# Designing a minibinder against a DUF1828 domain

How does a helical binder hold on to a surface where greasy side chains sit among acids? This site, on a DUF1828 domain-containing protein from Weeksellaceae, is built largely of strands that display aromatic and aliphatic groups alongside many carboxylates. A binder has to cover the former without stranding the latter away from water or a polar partner.

Target sequence: MKNILKPFTSIGEFRLNSLISDYSNIFNLIEDEYDNITNWTTYYVEGQDIILFVENKFIVSIKCKELCIYNNINLIKSSTDIFKTMNLNVQFDEEVYIDDFEIQKVYNVDSLGLQCWTNVNNIIVSIII

Starting binder, 68 residues: MKRRLRRLIFDLVPKKARLKRMIDYLEKILEDDDDEDIKEELERVERRLERTEERIRIVKAILEAIEN

Structure prediction before any mutation:
Amino acid sequence: MKNILKPFTSIGEFRLNSLISDYSNIFNLIEDEYDNITNWTTYYVEGQDIILFVENKFIVSIKCKELCIYNNINLIKSSTDIFKTMNLNVQFDEEVYIDDFEIQKVYNVDSLGLQCWTNVNNIIVSIII
Amino acid sequence: MKRRLRRLIFDLVPKKARLKRMIDYLEKILEDDDDEDIKEELERVERRLERTEERIRIVKAILEAIEN
Repeated sequence: MKNILKPFTSIGEFRLNSLISDYSNIFNLIEDEYDNITNWTTYYVEGQDIILFVENKFIVSIKCKELCIYNNINLIKSSTDIFKTMNLNVQFDEEVYIDDFEIQKVYNVDSLGLQCWTNVNNIIVSIII
Repeated sequence: MKRRLRRLIFDLVPKKARLKRMIDYLEKILEDDDDEDIKEELERVERRLERTEERIRIVKAILEAIEN
């Protein structure tokens, strides 16, 4: 299974702005709790490295943590410097404490419509569109 | 409580990025077409972004207070 990133559009078979119900007969979706502060419902795709964020029945964001292919390169575990080699701008956003012991850094790559979260050494641990 | 608050951050930060991209898109449309309906939508999305940023600040402040 390849999680191919198509900027602004999809990761793998999952498309932004599509109905979550389009996937329920094809994939085993595990629904997490609705969050009324974010107004998002989270779905995990069983057996796949895909997390879907849903608002009003539509997929509004897609996250992956192990595999995200762009230009035949897995962005996960790459340094954010990989975007520089592609002549793309990366903008630091903020730091987030994951727990009492781990900080992750958040970067936006606006030309690809994505956000990446990294460890303190700028190694990408997750990609979100 | 800490886990719940951190989960909110994990969702709010990507939502902030999405709202910023919506603003950029609407602003580009307005460069070519001075449409009042698009201006109203832009204002609504900007208010959602302000609310999202405020929620992030509040949650981060609560998390810091719990650790002290």

Nothing here is measured: all structures and effects on binding are computed predictions. Each mutant is made from, and compared with, the working design, meaning the best one so far.

## A17G

Is A17G predicted to be a gain-of-affinity swap?

Yes, predicted affinity improves. Ala17, in the binder's first helix, only grazes the target's Asn108 and Gln115. Glycine still brushes Gln115, and the backbone of binder Val13 gains a hydrogen bond to that residue. Removing the methyl group may let the helix settle closer. A17G joins the working design.

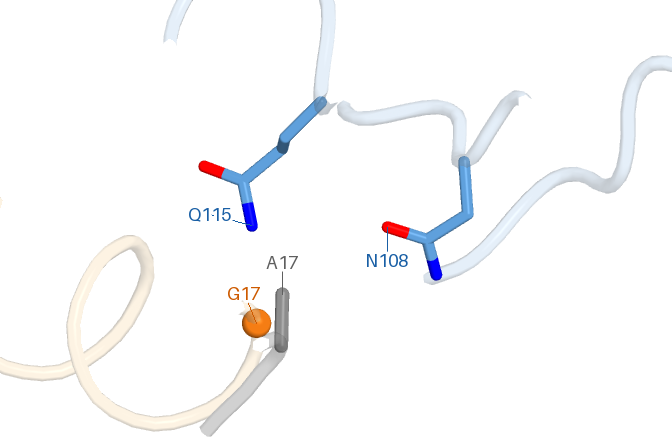
A17G near target Asn108 and Gln115, with the old side chain in gray, the new in orange and target residues in blue. The close-ups each come from a single predicted structure, whose polar contacts are dashed; some don't hold up in repeat predictions, and the text doesn't count them.

## K20A and R21W

Do K20A and R21W weaken the modelled interaction?

Yes, greatly, and both are dropped. In the first helix, binder Lys20 lightly touches target Asp93, while Arg21 lies against target Gly113 and Ile129 and hydrogen-bonds to the Gly113 backbone. The mutant has no reliable docked position. A rigid indole may fit poorly where arginine reaches, but the swaps cannot be judged separately.

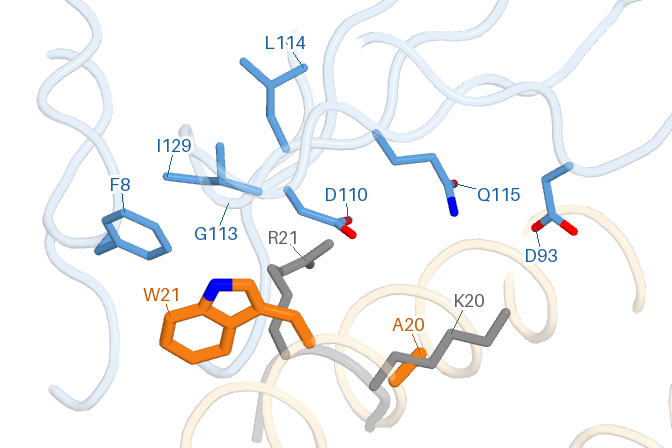
K20A and R21W with target Asp93, Gly113 and Ile129.

## R6F

Would you expect R6F to push affinity up or down?

Neither direction, the prediction suggests. Binder Arg6, early in the first helix, rests on target Asp99 and forms a salt bridge with Asp100. Phenylalanine instead lies along target Tyr97, Ile98 and Asp99, so extra packing plausibly offsets the lost charge pair. Arg6 stays.

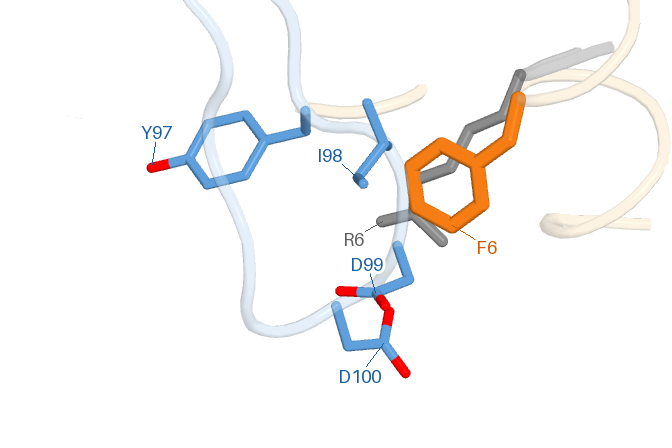
R6F beside target Tyr97, Ile98, Asp99 and Asp100.

## K60F

How does the K60F mutant bind compared with the working design?

It is predicted to bind far more weakly. From the binder's second helix, Lys60 forms a salt bridge with target Glu94 and a hydrogen bond to the Glu95 backbone. Phenylalanine can make neither, and its contact with target Val96 seems poor compensation here. Lys60 stays.

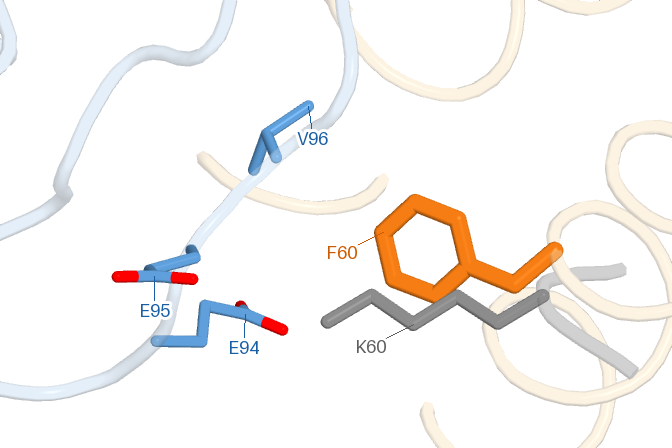
K60F near target Glu94, Glu95 and Val96.

## R18Y

Does R18Y bring a gain in computed affinity?

Yes, it does. Binder Arg18, midway along the first helix, lies on target Trp40 and Val60 and hydrogen-bonds to Asn17 and the Val60 backbone. Tyrosine gives up those bonds but keeps the packing, while binder Pro14 gains contact with target Phe53. An aromatic ring probably suits this nonpolar patch better than a charge. R18Y is carried forward.

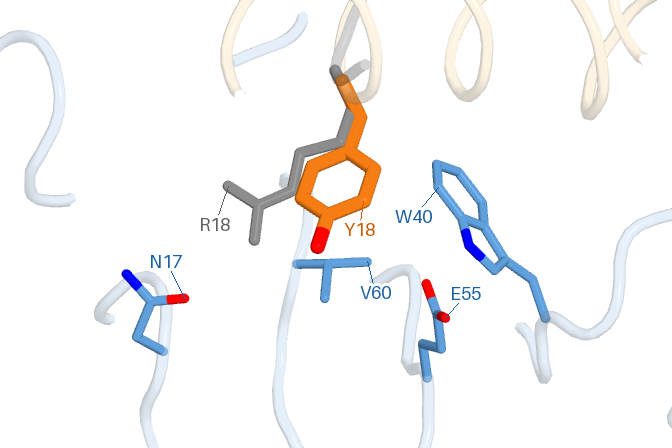
R18Y with target Asn17, Trp40 and Val60.

## K60N

Does K60N loosen the predicted complex?

Yes, it does, and the swap is set aside. Short, neutral asparagine only skims target Glu94 and Glu95, without the lysine's salt bridge or backbone hydrogen bond. Binder Val13 also loses contact with Glu94. Polarity alone appears insufficient here.

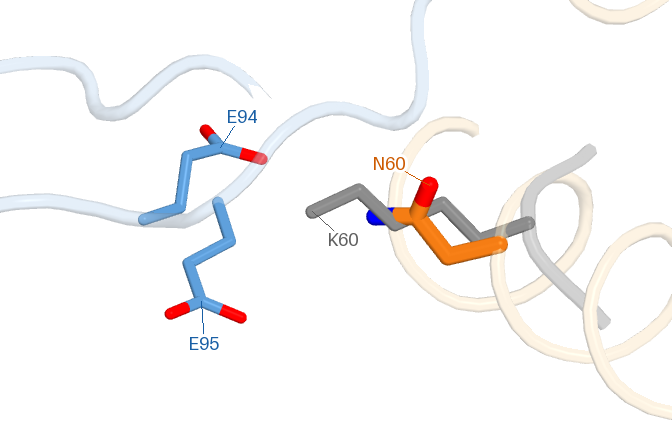
K60N beside target Glu94 and Glu95.

## K15L and K16R

Which way do K15L and K16R move affinity?

Down, in the prediction, so neither is kept. Both sit in the first helix. Leucine preserves binder Lys15's packing on target Thr38 and Trp40 but loses its hydrogen bond to the Thr38 backbone. Arginine preserves Lys16's salt bridges with target Asp93 and Glu94. The lost bond is a plausible cause, though binder Pro14 also leaves target Phe53 and neither swap is isolated.

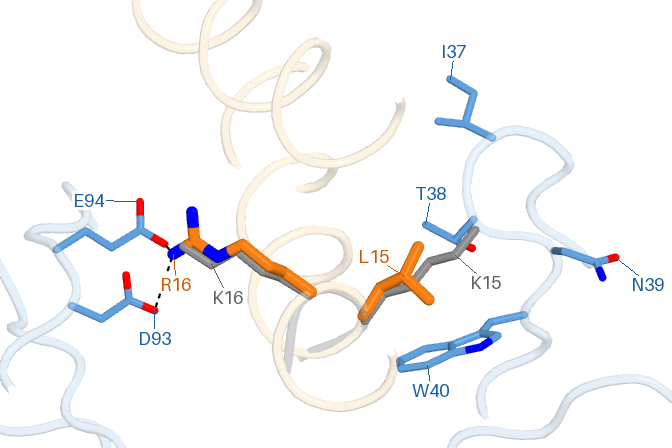
K15L and K16R with target Thr38, Trp40, Asp93 and Glu94.

## K20Y

How does binding by the K20Y mutant compare?

It is predicted to be weaker. In the current model, binder Lys20 forms a salt bridge with target Asp93. Tyrosine makes only glancing contact with Asp93 and Asn108, apparently surrendering a charge pair for little packing. Lys20 remains.

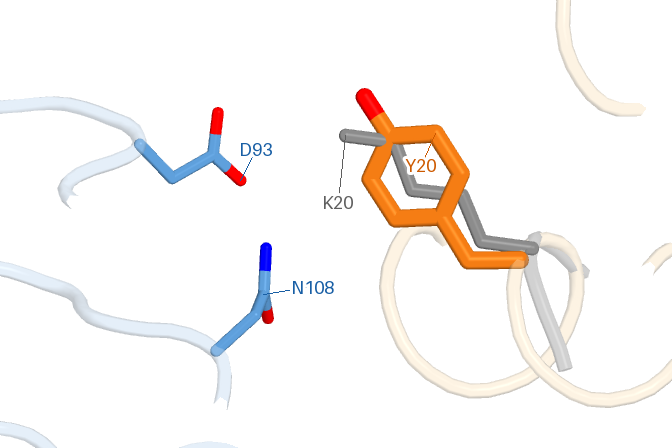
K20Y near target Asp93 and Asn108.

## R7A and K60F

Is R7A with K60F a gain-of-affinity combination?

No, it sharply reduces predicted affinity and is discarded. Alanine cannot make the salt bridge from binder Arg7, in the first helix, to target Asp32. Phe60 again trades lysine's polar bonds for contact with target Val96. Since K60F was very costly alone, the share due to R7A is unclear.

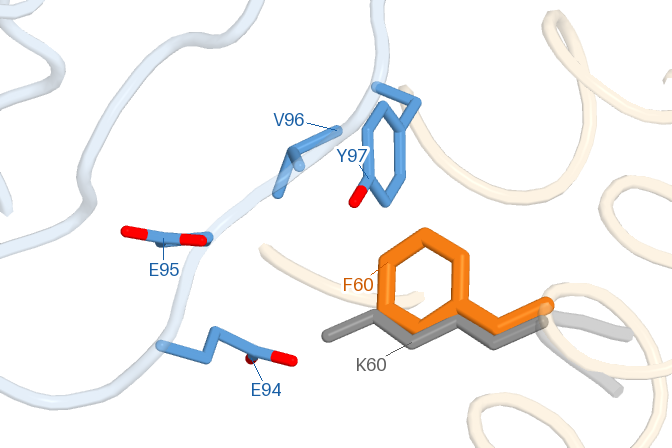
K60F with target Glu94, Glu95, Val96 and Tyr97.

## F10L, K16R and Y18L

Do F10L, K16R and Y18L weaken the interaction?

Yes, the modelled interaction weakens. In the first helix, binder Phe10 covers target Val96, Ile98 and Trp117, whereas leucine reaches only Trp117. Leu18 scarcely meets target Trp40 and Val60, and binder Val13 loses its hydrogen bond to target Gln115. Arg16 retains the salt bridges. Thinner packing may be responsible, but no single swap can be blamed, and none is kept.

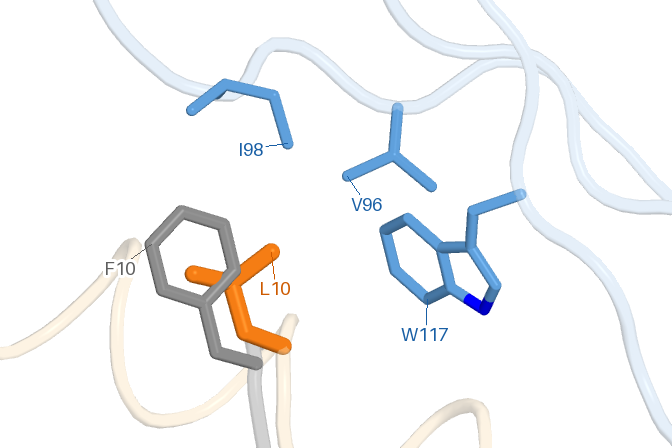
F10L against target Val96, Ile98 and Trp117.

## R6K

In your view, does R6K raise or lower affinity?

Neither, it seems from the prediction. Binder Lys6 gives up arginine's contacts with target Asp99 and Asp100, instead touching Ile98 and hydrogen-bonding to its backbone. The exchange looks even, and the working design is unchanged.

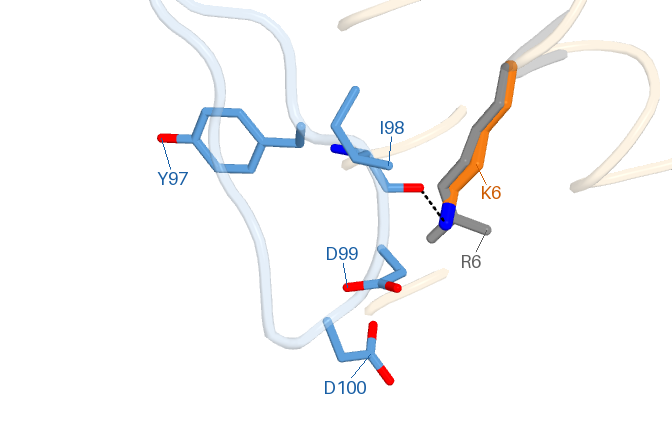
R6K beside target Tyr97, Ile98, Asp99 and Asp100.

## R6F with Tyr18 present

How does the R6F mutant bind now that the binder carries Tyr18?

It is predicted to bind much as the working design does. The ring again exchanges the salt bridge to target Asp100 for packing along Tyr97, Ile98 and Asp99. Binder position 6 appears tolerant of quite different chemistries. The swap is not adopted here.

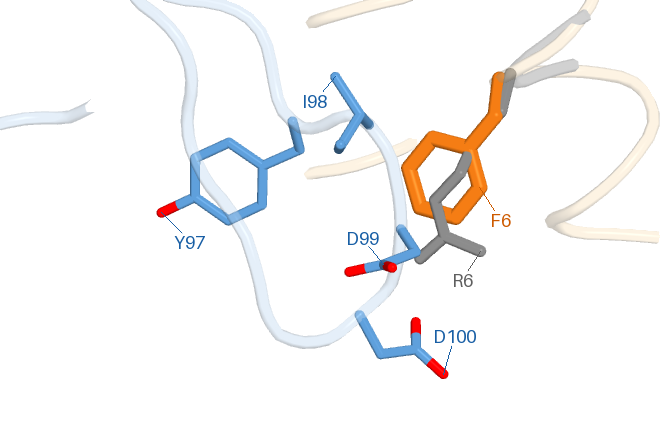
R6F alongside target Tyr97, Ile98, Asp99 and Asp100.

## K60R

Is K60R expected to increase affinity?

No, it reduces predicted affinity, so lysine stays. Arginine keeps both the salt bridge to target Glu94 and the hydrogen bond to the Glu95 backbone. Binder Pro14 loses contact with target Phe53, perhaps reflecting a small shift, but the local contacts do not explain the decline.

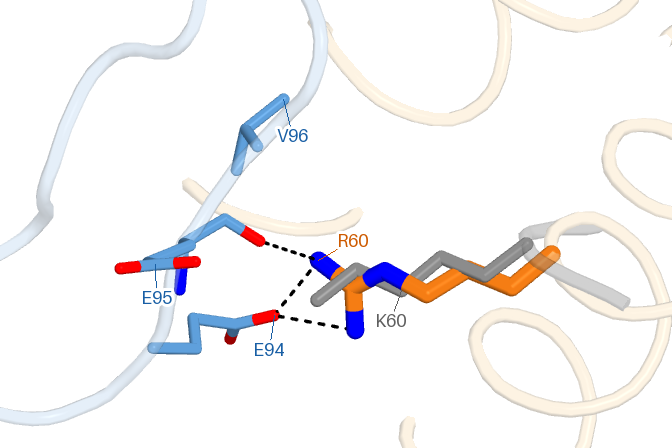
K60R near target Glu94, Glu95 and Val96.

## F10Q and D11L

Do F10Q and D11L weaken the hold on the target?

No, the predicted interaction tightens. Binder Asp11, in the first helix, sits near the like charge of target Asp35; leucine removes that repulsion and packs against Asp35 and Phe53. Gln10 keeps contact with target Ile98 and Trp117, though Val96 is released, and binder Pro14 trades target Phe53 for Trp117. Charge relief is an appealing explanation, but the credit belongs to the pair. Both enter the working design.

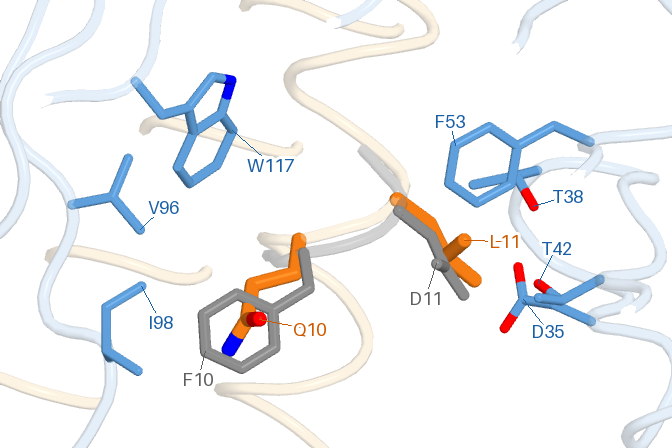
F10Q and D11L with target Asp35, Phe53, Val96, Ile98 and Trp117.

## R7Y

Would R7Y send affinity up or down?

Down, and steeply, according to the prediction. Binder Arg7 only brushes target Asp32 and Glu33 in this model, yet the tyrosine mutant has no dependable binding pose. Positive charge may matter beside this acidic loop, although such faint contacts do not account for so large an effect. Arg7 stays.

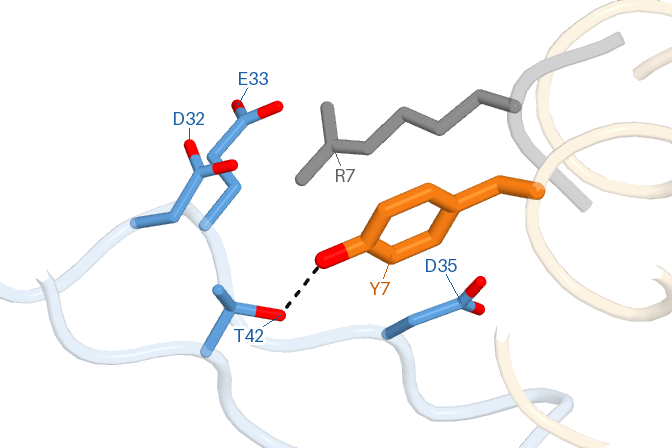
R7Y near target Asp32, Glu33 and Asp35.

## P14T and K60F

How does the mutant carrying P14T and K60F compare?

Its predicted binding is about the same, and neither swap is kept. Binder Pro14, in the first helix, nestles against target Trp40, Trp117 and Ile128; threonine exchanges Trp117 for Phe53. Phe60 loses lysine's polar bonds and only grazes target Glu94 and Glu95, while binder Lys16 gains packing on Glu94. The earlier K60F penalty may be offset by Thr14 or softened by swaps adopted since; the contacts do not settle which.

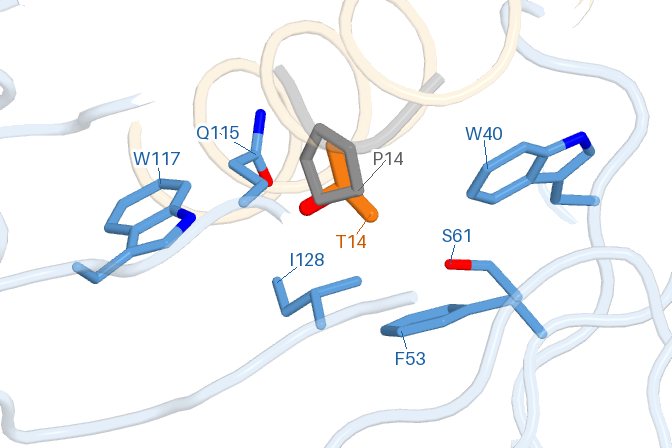
P14T among target Trp40, Phe53, Trp117 and Ile128.

## R6F, Y25M and R55N

Do R6F, Y25M and R55N add up to a gain in affinity?

Yes, predicted affinity improves, and all three are adopted. Binder Phe6 replaces a salt bridge with packing from target Tyr97 through Asp100. Nearby, binder Ile9 regains target Val96, Gln10 hydrogen-bonds to the target's Ile98 backbone, and Glu67 no longer sits near the like charge of target Asp100.

Binder position 25 makes no lasting target contact as tyrosine or methionine. In the second helix, Asn55 loses arginine's backbone hydrogen bond to target Ile37 and most of its packing there. R6F alone was neutral in earlier designs, so the gain cannot be assigned to it.

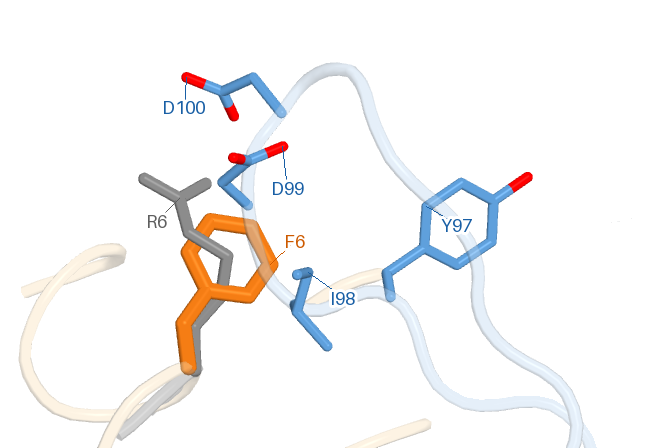
R6F against target Tyr97, Ile98, Asp99 and Asp100.

## P14T and D34A

Do P14T and D34A weaken the interaction?

No, the predicted interaction is essentially unaffected. Binder Thr14 again keeps target Trp40 and Ile128 while trading Trp117 for Phe53, suggesting that either compact side chain fits. Position 34, in the binder's loop, has no stable target contact before or after. Neither swap is kept.

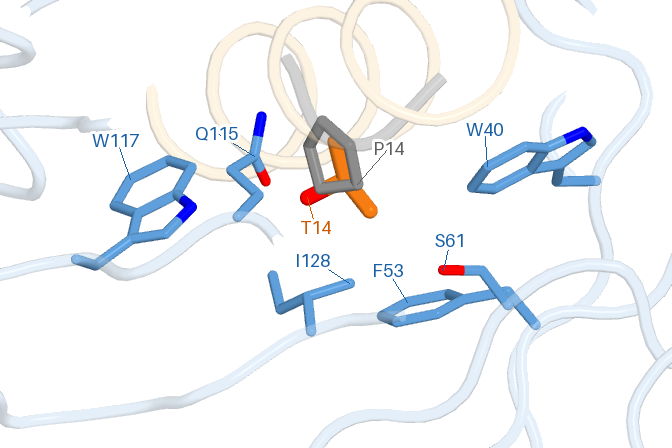
P14T with target Trp40, Phe53, Trp117 and Ile128.

## What the target wants from a binder

The best design carries R6F, F10Q, D11L, A17G, R18Y, Y25M and R55N. Its modelled interface is confident, and it is predicted to bind far better than the starting binder.

Final sequence: MKRRLFRLIQLLVPKKGYLKRMIDMLEKILEDDDDEDIKEELERVERRLERTEENIRIVKAILEAIEN

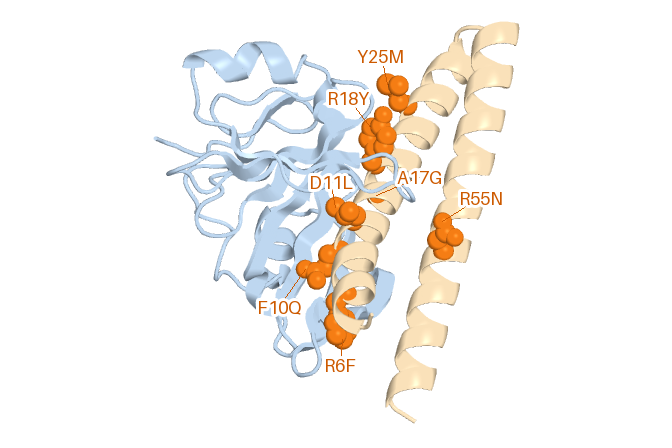
The whole final complex, with the target in pale blue, the binder in pale orange and side chains that differ from the start as orange spheres.

The binder's first helix carries most of the interface. The predictions favor compact side chains at positions 13 and 14 against the target's hydrophobic strands, glycine at 17 beside target Gln115, and tyrosine at 18 over target Trp40 and Val60. They also favor binder Gln10 and Leu11 as a pair, which leaves no acid at 11 facing target Asp35. Binder position 6 accepts a ring or a positive charge.

Around that core, the predictions favor positive side chains facing the target's acids: binder Arg7 toward Asp32 and Glu33, Lys16 and Lys20 toward Asp93, and Lys60 toward Glu94. Binder Lys15 and Arg21 look worth keeping, though each was changed only alongside another swap. The computed outcomes argue against tyrosine at binder positions 7 or 20, and against asparagine, arginine or phenylalanine at 60, although phenylalanine is tolerated there in one later combination.